The target is the PpiC domain of the chaperone SurA from Methylococcus capsulatus.

Target sequence: LTKTHVRHILIRPNEVLSDEDAKNKLLALKTRIENGDDFAELARGHSDDKGSAIKGGDLGWVKPGALVPPFEEAMNALDENQLSDPVQTQFGWHLIQVLE

Starting nanobody, numbered sequentially along the chain: EVQLVESGGGLVQPGGSLRLSCAASGFTFSSYYMGWFRQAPGQEREFVAWIAWDGSDTYYSDSAKGRFTISRDNAKNTVYLQMNSLKPEDTGVYFCAKSATPLAVNSDEISWGQGTQVTVSS

This is the structural model for those sequences.
Amino acid sequence: LTKTHVRHILIRPNEVLSDEDAKNKLLALKTRIENGDDFAELARGHSDDKGSAIKGGDLGWVKPGALVPPFEEAMNALDENQLSDPVQTQFGWHLIQVLE
Amino acid sequence: EVQLVESGGGLVQPGGSLRLSCAASGFTFSSYYMGWFRQAPGQEREFVAWIAWDGSDTYYSDSAKGRFTISRDNAKNTVYLQMNSLKPEDTGVYFCAKSATPLAVNSDEISWGQGTQVTVSS
């Protein structure tokens, strides 16, 4: 089975940050990365997944079936180095990038 | 080397409460998400709750929201699940879980305890 090297930035909606706000924040971060800002630094500064945020958003190499389905479906649709659109899971909104 | 030891399970009537504990060793406890999953007979293991390493963020399944509270004590390397308003459908083996991410659902990405039985019946 093929493993995928993946990283992400999670933005978690709350009482003052709506789902739309979280989605728009990720779109802004995506634009910044496309314009040359470093994904890993933005993950450290912005991601609500604290376990991966300190690793630049890196989730490591994951096997098929390892992650929640909405995340994994979006991840599997990406080419190497492609950034996703914002992806919703039960944990919030994600910007996903496949590294290999 | 990683050890997760659950306790606090038992038999309880519907509407009752239980508090589960998981004592952790063999890793840097404050660097990981800790969580709880459960498995009813004949069913797949299902997510119940995660808590971030510093306790600042929690995640709950729809069935757990409003009834269960996950907490952690990093000084004691222990994670807890307070279960209130228990229902027969909460019956199952409850497993403590350790992961670098709340996104993991596969056993290779999660370290598991041996489980503690929770039975809710009159």

All structures and binding effects described here come from computed predictions, not from measurements.

Q: Asn106, in the binder's CDR3, rests against Ala66 in a target loop. What does Asn106Tyr do?

A: Predicted binding is weaker, so the starting design remains the current lead. The mutant cannot be placed reliably on the target, which leaves its contacts unknown. An aromatic ring may be too bulky this close to the loop.

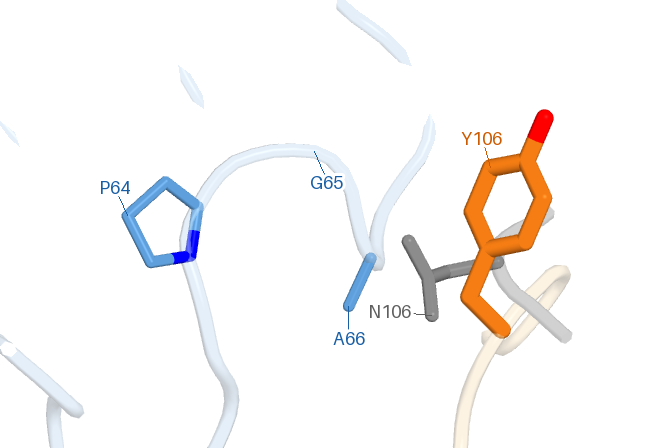
Asn106Tyr is shown with the old side chain in gray, the new one in orange, and target Pro64, Gly65 and Ala66 in blue. The close-ups each come from a single predicted structure, whose polar contacts are dashed; only those that persist from model to model count as bonds in the text.

Q: The binder's Trp50, in CDR2, lies against target Phe91. How does Trp50Tyr compare with the current lead?

A: It scores below the lead and is set aside. Its position on the target is uncertain. Both residues are aromatic, but tryptophan's larger ring system probably covers the hydrophobic Phe91 more fully.

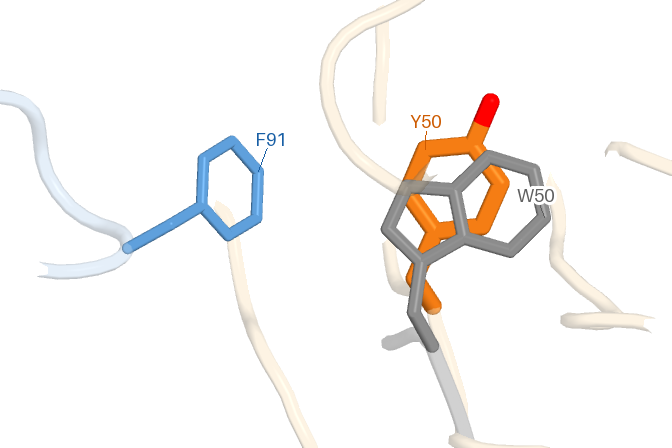
Trp50Tyr is shown beside target Phe91.

Q: Asn106Ser shortens the CDR3 side chain that meets target Ala66 while keeping it polar. What follows?

A: Predicted binding is essentially unchanged, and the lead keeps asparagine. Ser106 forms a backbone-to-backbone hydrogen bond with target Ala66. Such a bond needs no particular side chain, which may explain why a small one suffices.

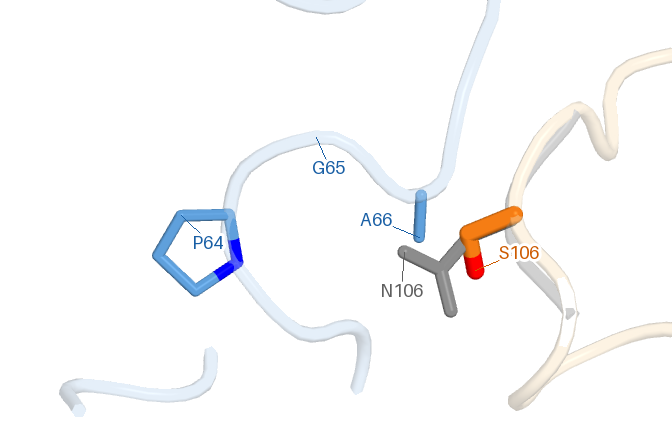
Asn106Ser appears next to target Pro64, Gly65 and Ala66.

Q: Tyr33 in the binder's CDR1 hydrogen-bonds to target Asp49 and to the backbone of target Lys50. What is the effect of Tyr33Ser?

A: The edit is expected to reduce affinity and is dropped. No dependable binding arrangement emerges. Serine retains a hydroxyl, but probably holds it too close to the binder's backbone to reach the same partners.

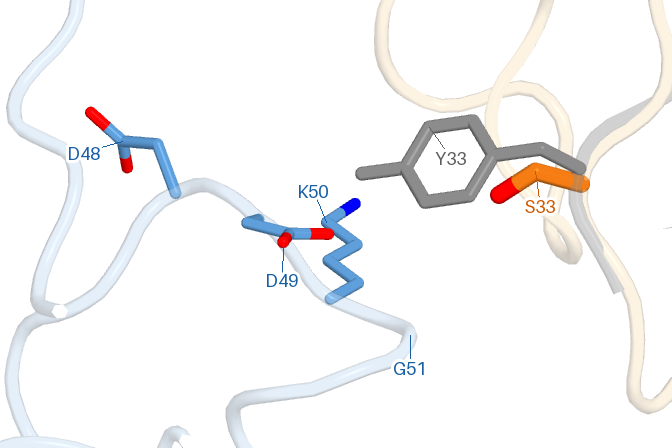
Tyr33Ser is laid onto the earlier design's pose, near target Asp49, Lys50 and Gly51.

Q: Tyr33Gln offers the same target residues, Asp49 and Lys50, an amide in place of the phenol. How does this mutant fare?

A: It scores below the current lead, so tyrosine stays. The modelled complex is too uncertain to interpret. Glutamine can form hydrogen bonds, but its flexible chain may not position them as a rigid ring does.

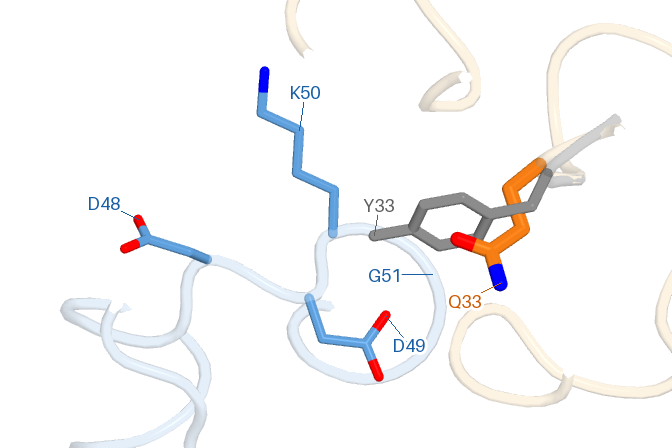
Tyr33Gln is superimposed on the earlier design's pose, with target Asp48 through Gly51.

Q: Asn106Asp puts a negative charge on the CDR3 residue that touches target Ala66. What happens to predicted binding?

A: It stays about the same, and the edit is not adopted. Asp106 only grazes target Gly65 and Ala66, while the binder's framework residue Phe47 loses contact with target Gln90. Together with the serine and tyrosine mutants, this suggests that size matters more than charge at position 106.

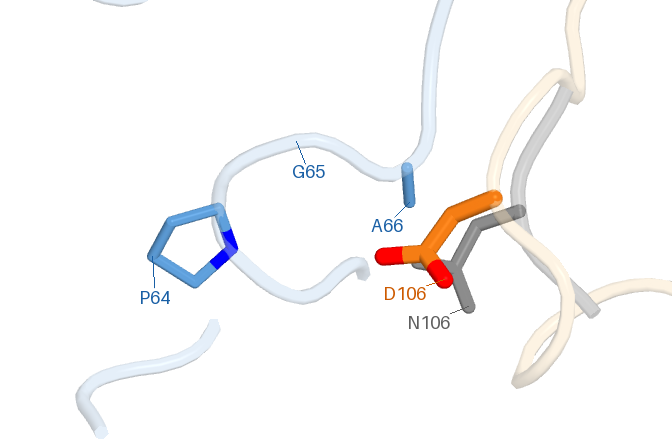
Asn106Asp is drawn alongside target Pro64, Gly65 and Ala66.

Q: The binder's Thr58, in CDR2, hydrogen-bonds through its backbone to target Arg12. What comes of Thr58Val?

A: The mutant scores about level with the current lead, which is retained. Val58 makes the same backbone bond, although binder Phe47 again parts from target Gln90. Valine resembles threonine in shape, and the missing hydroxyl appears to matter little.

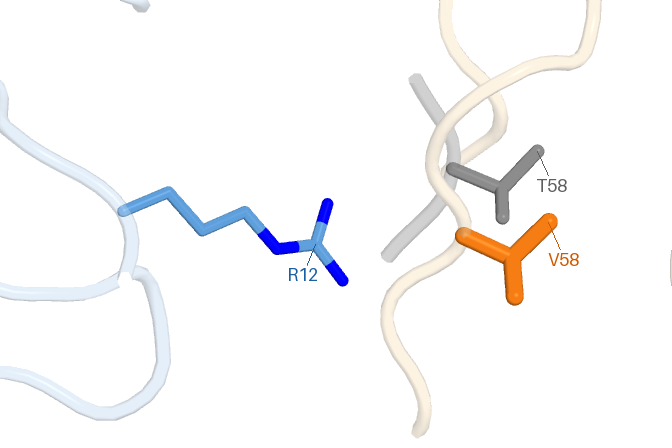
Thr58Val is shown with target Arg12.

Q: Tyr59 in the binder's CDR2 sits against both Arg12 and Phe91 of the target. How does Tyr59Leu perform?

A: Predicted binding is reduced, and the lead is unaltered. The mutant has no well-defined placement on the target. A flat aromatic ring can lie against both an arginine and a phenylalanine, a role that branched leucine probably fills less well.

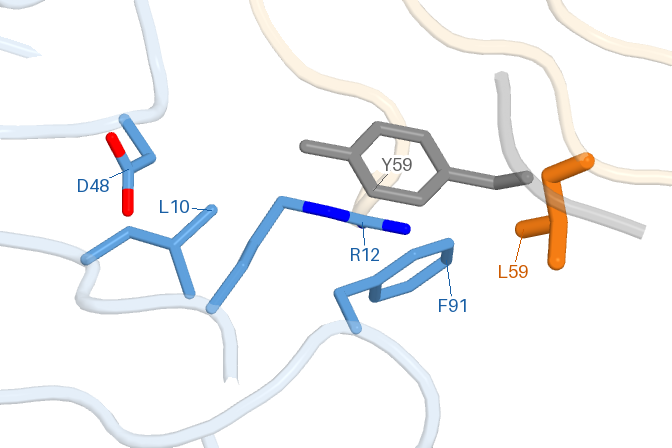
The binder's Tyr59Leu edit appears among target Leu10, Arg12, Asp48 and Phe91.

Q: Glu109, in the binder's CDR3, makes only glancing contact with target Trp61 and Ala66. What does Glu109Asp change?

A: Expected affinity hardly moves, so the edit is not carried forward. Asp109 has no persistent contact with the target, while binder Leu103 gains one with target His8. Shortening a peripheral side chain while keeping its charge seems to have little consequence.

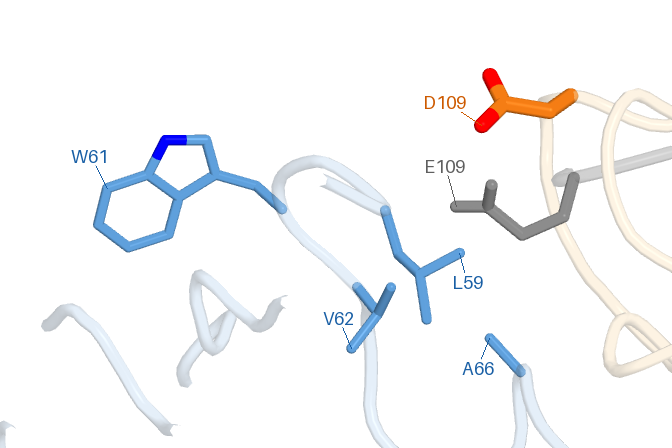
Glu109Asp is shown with target Leu59, Trp61, Val62 and Ala66.

Q: Tyr33Pro places proline where the CDR1 tyrosine bonds to target Asp49 and the Lys50 backbone. What is the result?

A: Predicted binding is weaker, and the current lead stands. Once more the binding geometry is unresolved. Proline has no side-chain hydrogen-bonding group and may also distort the backbone. All three replacements suggest that this site needs tyrosine's combination of reach, rigidity and a hydroxyl.

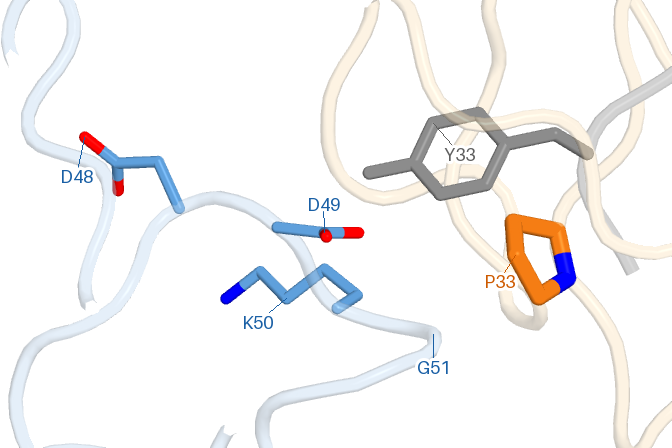
Tyr33Pro is drawn near target Asp48, Asp49, Lys50 and Gly51.

Q: The binder's Trp53, in CDR2, presses against Lys50 and Gly51 in a target loop. Where does Trp53Leu rank?

A: It scores far above the starting design and becomes the current lead. Leu53 keeps the contact with Gly51 but no longer lies against Lys50. That alone does not explain so large a gain. Possibly a smaller hydrophobic side chain fits the loop more easily and frees target Lys50 to meet its polar partners.

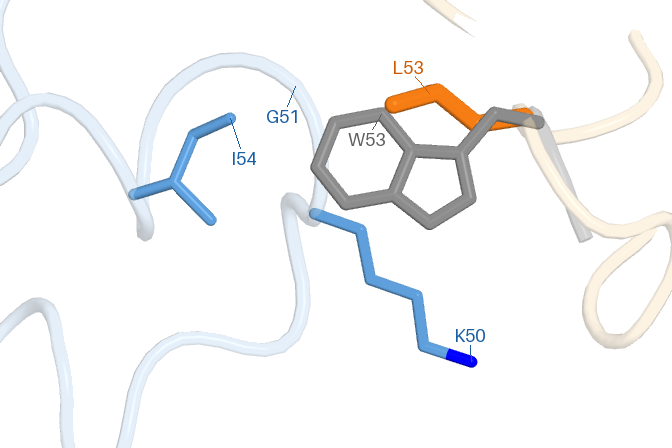
Trp53Leu is shown with target Lys50, Gly51 and Ile54.

Q: In the lead carrying Leu53, Ser107 of CDR3 touches target Ala66. What does Ser107Phe do?

A: It is expected to reduce affinity sharply and is discarded. Despite its size, Phe107 finds no lasting contact with the target. The space beside Ala66 may admit a small residue but not a phenyl ring.

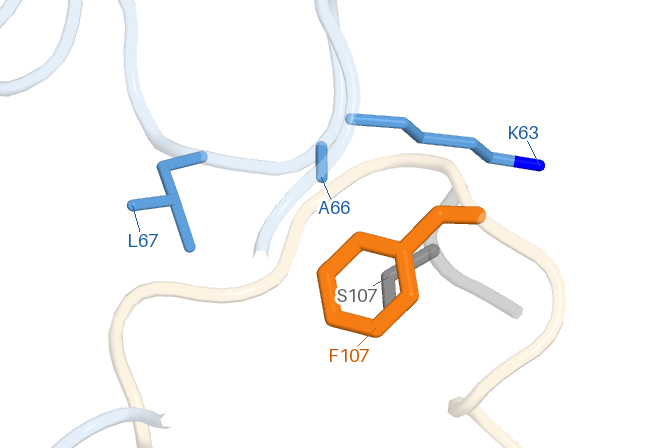
Ser107Phe appears with target Lys63, Ala66 and Leu67.

Q: Thr101 in the binder's CDR3 just brushes target Asp49 and Leu59. How does Thr101Ala fare?

A: Predicted binding is much weaker, so threonine is kept. The mutant's placement is unreliable, and the faint original contacts do not account for the loss. Threonine may help hold CDR3 in shape, a reminder that a residue can matter without touching much of the target.

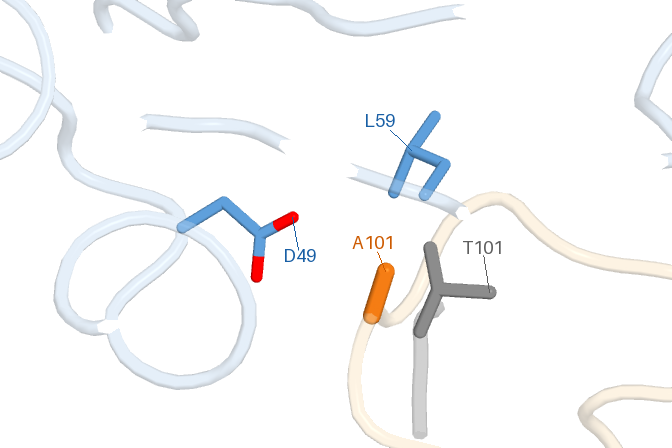
Thr101Ala is shown near target Asp49 and Leu59.

Q: The binder's Ser56, in CDR2, hydrogen-bonds to target Lys50. What is the effect of Ser56Trp?

A: Predicted binding is about unchanged, and the current lead keeps serine. Trp56 makes no consistent contact with the target. The hydrogen bond thus seems dispensable, perhaps because Lys50 has other partners, and the large ring may simply face solvent.

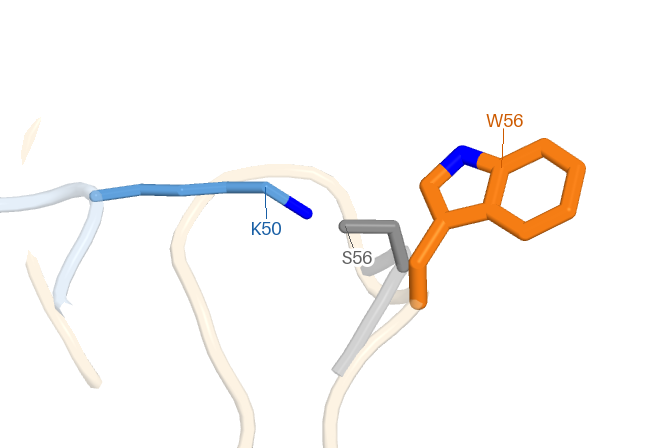
Ser56Trp is drawn with target Lys50.

Q: In the current lead, Asp57 of CDR2 forms salt bridges with target Arg12 and Lys50. How does Asp57Tyr compare?

A: The mutant scores below the lead and is not kept. Tyr57 lies against both residues without the salt bridges, and binder Tyr59 loses its contact with Arg12. Between these positive side chains, a negative charge appears to be worth more than added aromatic surface.

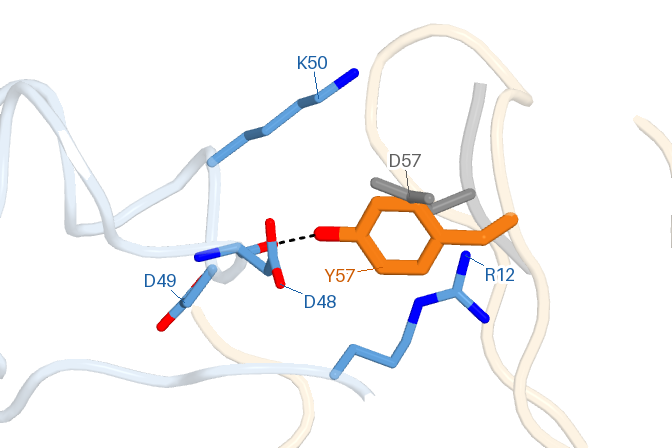
Asp57Tyr is shown among target Arg12, Asp48, Asp49 and Lys50.

Q: Pro102, in the binder's CDR3, rests on target Phe91. What follows from Pro102Ile?

A: Predicted binding is improved, and Ile102 joins Leu53 in the current lead. Isoleucine also contacts Phe91, while binder Ser107 loses its contact with target Ala66. No new partner explains the gain. The branched side chain may cover the ring better, or removing proline's constraint may let CDR3 settle more comfortably.

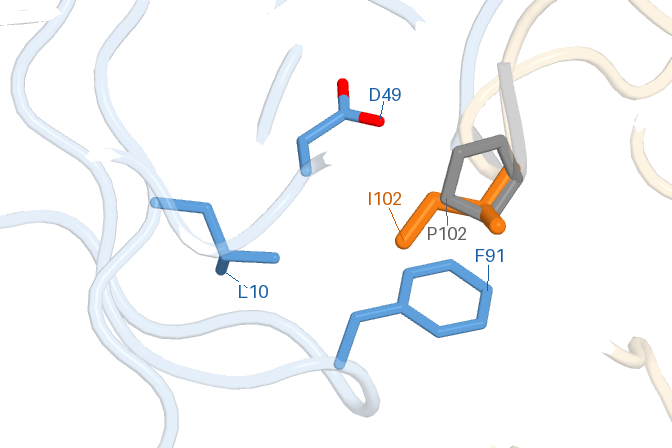
Pro102Ile appears with target Leu10, Asp49 and Phe91.

Q: The binder's Val105, in CDR3, shares a backbone hydrogen bond with target Ala66 and nestles against target Leu67 and Val68. What does Val105Trp do?

A: It scores far below the current lead, so valine stays. Trp105 keeps those contacts and adds target Pro69, and binder Ser107 regains Ala66. Meanwhile, binder Leu103 trades its contact with target Phe91 for one with target Leu59. The bulky ring may shift CDR3 out of its preferred fit, at a cost the extra contacts cannot repay.

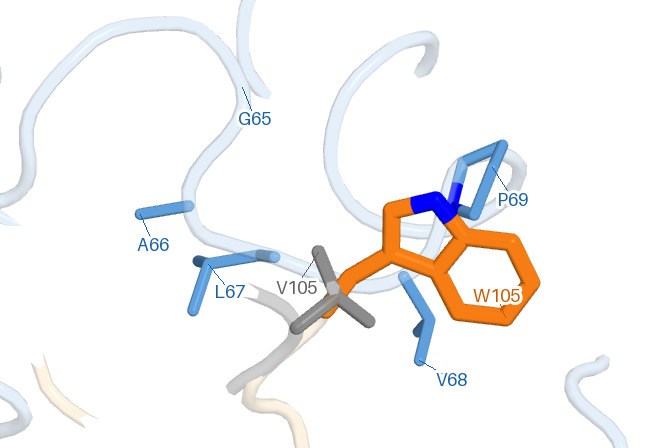
Val105Trp is shown along the target loop from Gly65 to Pro69.

Q: Leu103 in the binder's CDR3 lies against target Phe71, Phe91 and His94, with a backbone-to-backbone hydrogen bond to target Val68. What happens with Leu103Asp?

A: Predicted binding is greatly reduced, and the edit is rejected. Asp103 keeps the backbone bond and the Phe71 contact and hydrogen-bonds to target His8, but it loses Phe91 and His94 and sits near the negative charge of target Asp49. One new hydrogen bond probably cannot offset that repulsion and the cost of burying a charge among aromatic rings.

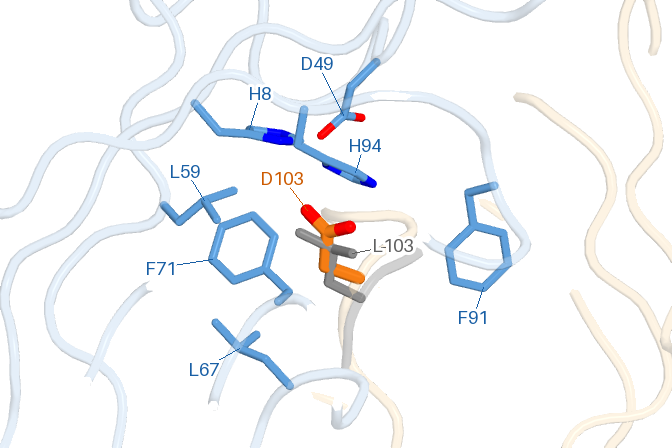
Leu103Asp is drawn with target residues including His8, Asp49, Phe71, Phe91 and His94.

Q: In the current lead, Glu109 of CDR3 rests against target Ala66. How does Glu109Gly, which removes the side chain, fare?

A: It is expected to enhance affinity and is carried into the lead. Gly109 has no stable contact with the target, so direct contacts do not explain the gain. Since aspartate made little difference in an earlier background, the benefit may come from shedding the charge or from glycine's backbone freedom.

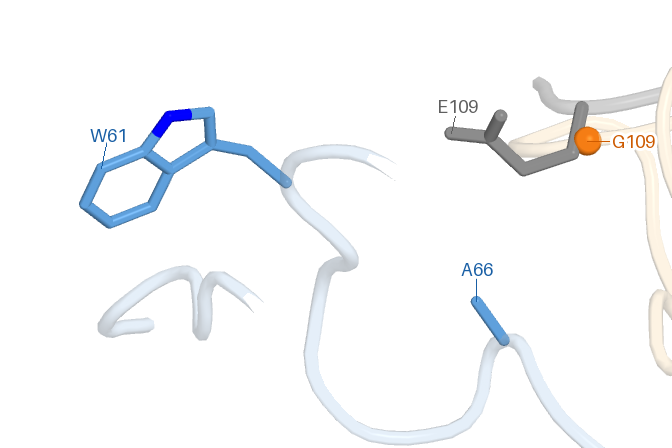
Glu109Gly is shown near target Trp61 and Ala66.

The best design of the series is Trp53Leu/Pro102Ile/Glu109Gly. Its predicted binding is far stronger than that of the starting nanobody, and its interface is modelled with confidence.

Final sequence: EVQLVESGGGLVQPGGSLRLSCAASGFTFSSYYMGWFRQAPGQEREFVAWIALDGSDTYYSDSAKGRFTISRDNAKNTVYLQMNSLKPEDTGVYFCAKSATILAVNSDGISWGQGTQVTVSS

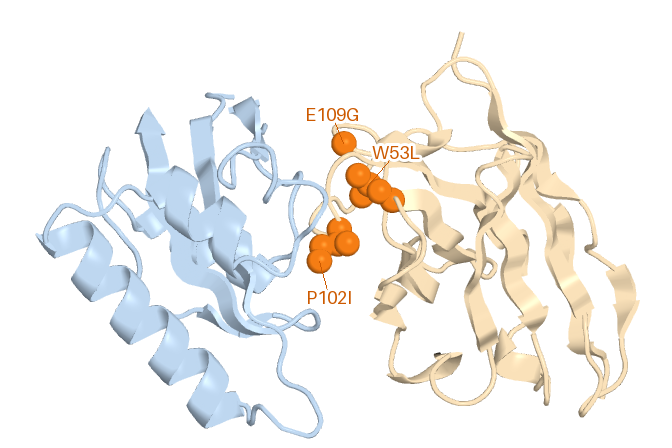
The whole final complex is shown with the target in pale blue, the binder in pale orange, and the edits Trp53Leu/Pro102Ile/Glu109Gly as orange spheres.

Against this target, the predictions favor a binder that surrounds target Phe91 with hydrophobic side chains: aromatic Phe47, Trp50 and Tyr59, together with aliphatic Ile102 and Leu103. Binder Leu103 also reaches target Phe71 and His94, and it and a compact Val105 tie CDR3 to target Val68 and Ala66 through backbone hydrogen bonds. Binder Asp108 adds a salt bridge to target Lys63, although neither it nor Phe47 is tested by an edit.

Around the target's Asp49 to Gly51 loop, the predictions favor tyrosine at binder position 33 for hydrogen bonding, leucine over tryptophan at 53, and aspartate at 57 to pair with target Lys50. Elsewhere on the binder they prefer threonine at 101, small polar residues at 106 and 107, and glycine at 109, while positions 56 and 58 tolerate the replacements tried. They argue against large aromatic rings at 105 to 107, a negative charge at 103, loss of the charge at 57, and smaller substitutes for Tyr33, Trp50, Tyr59 or Thr101.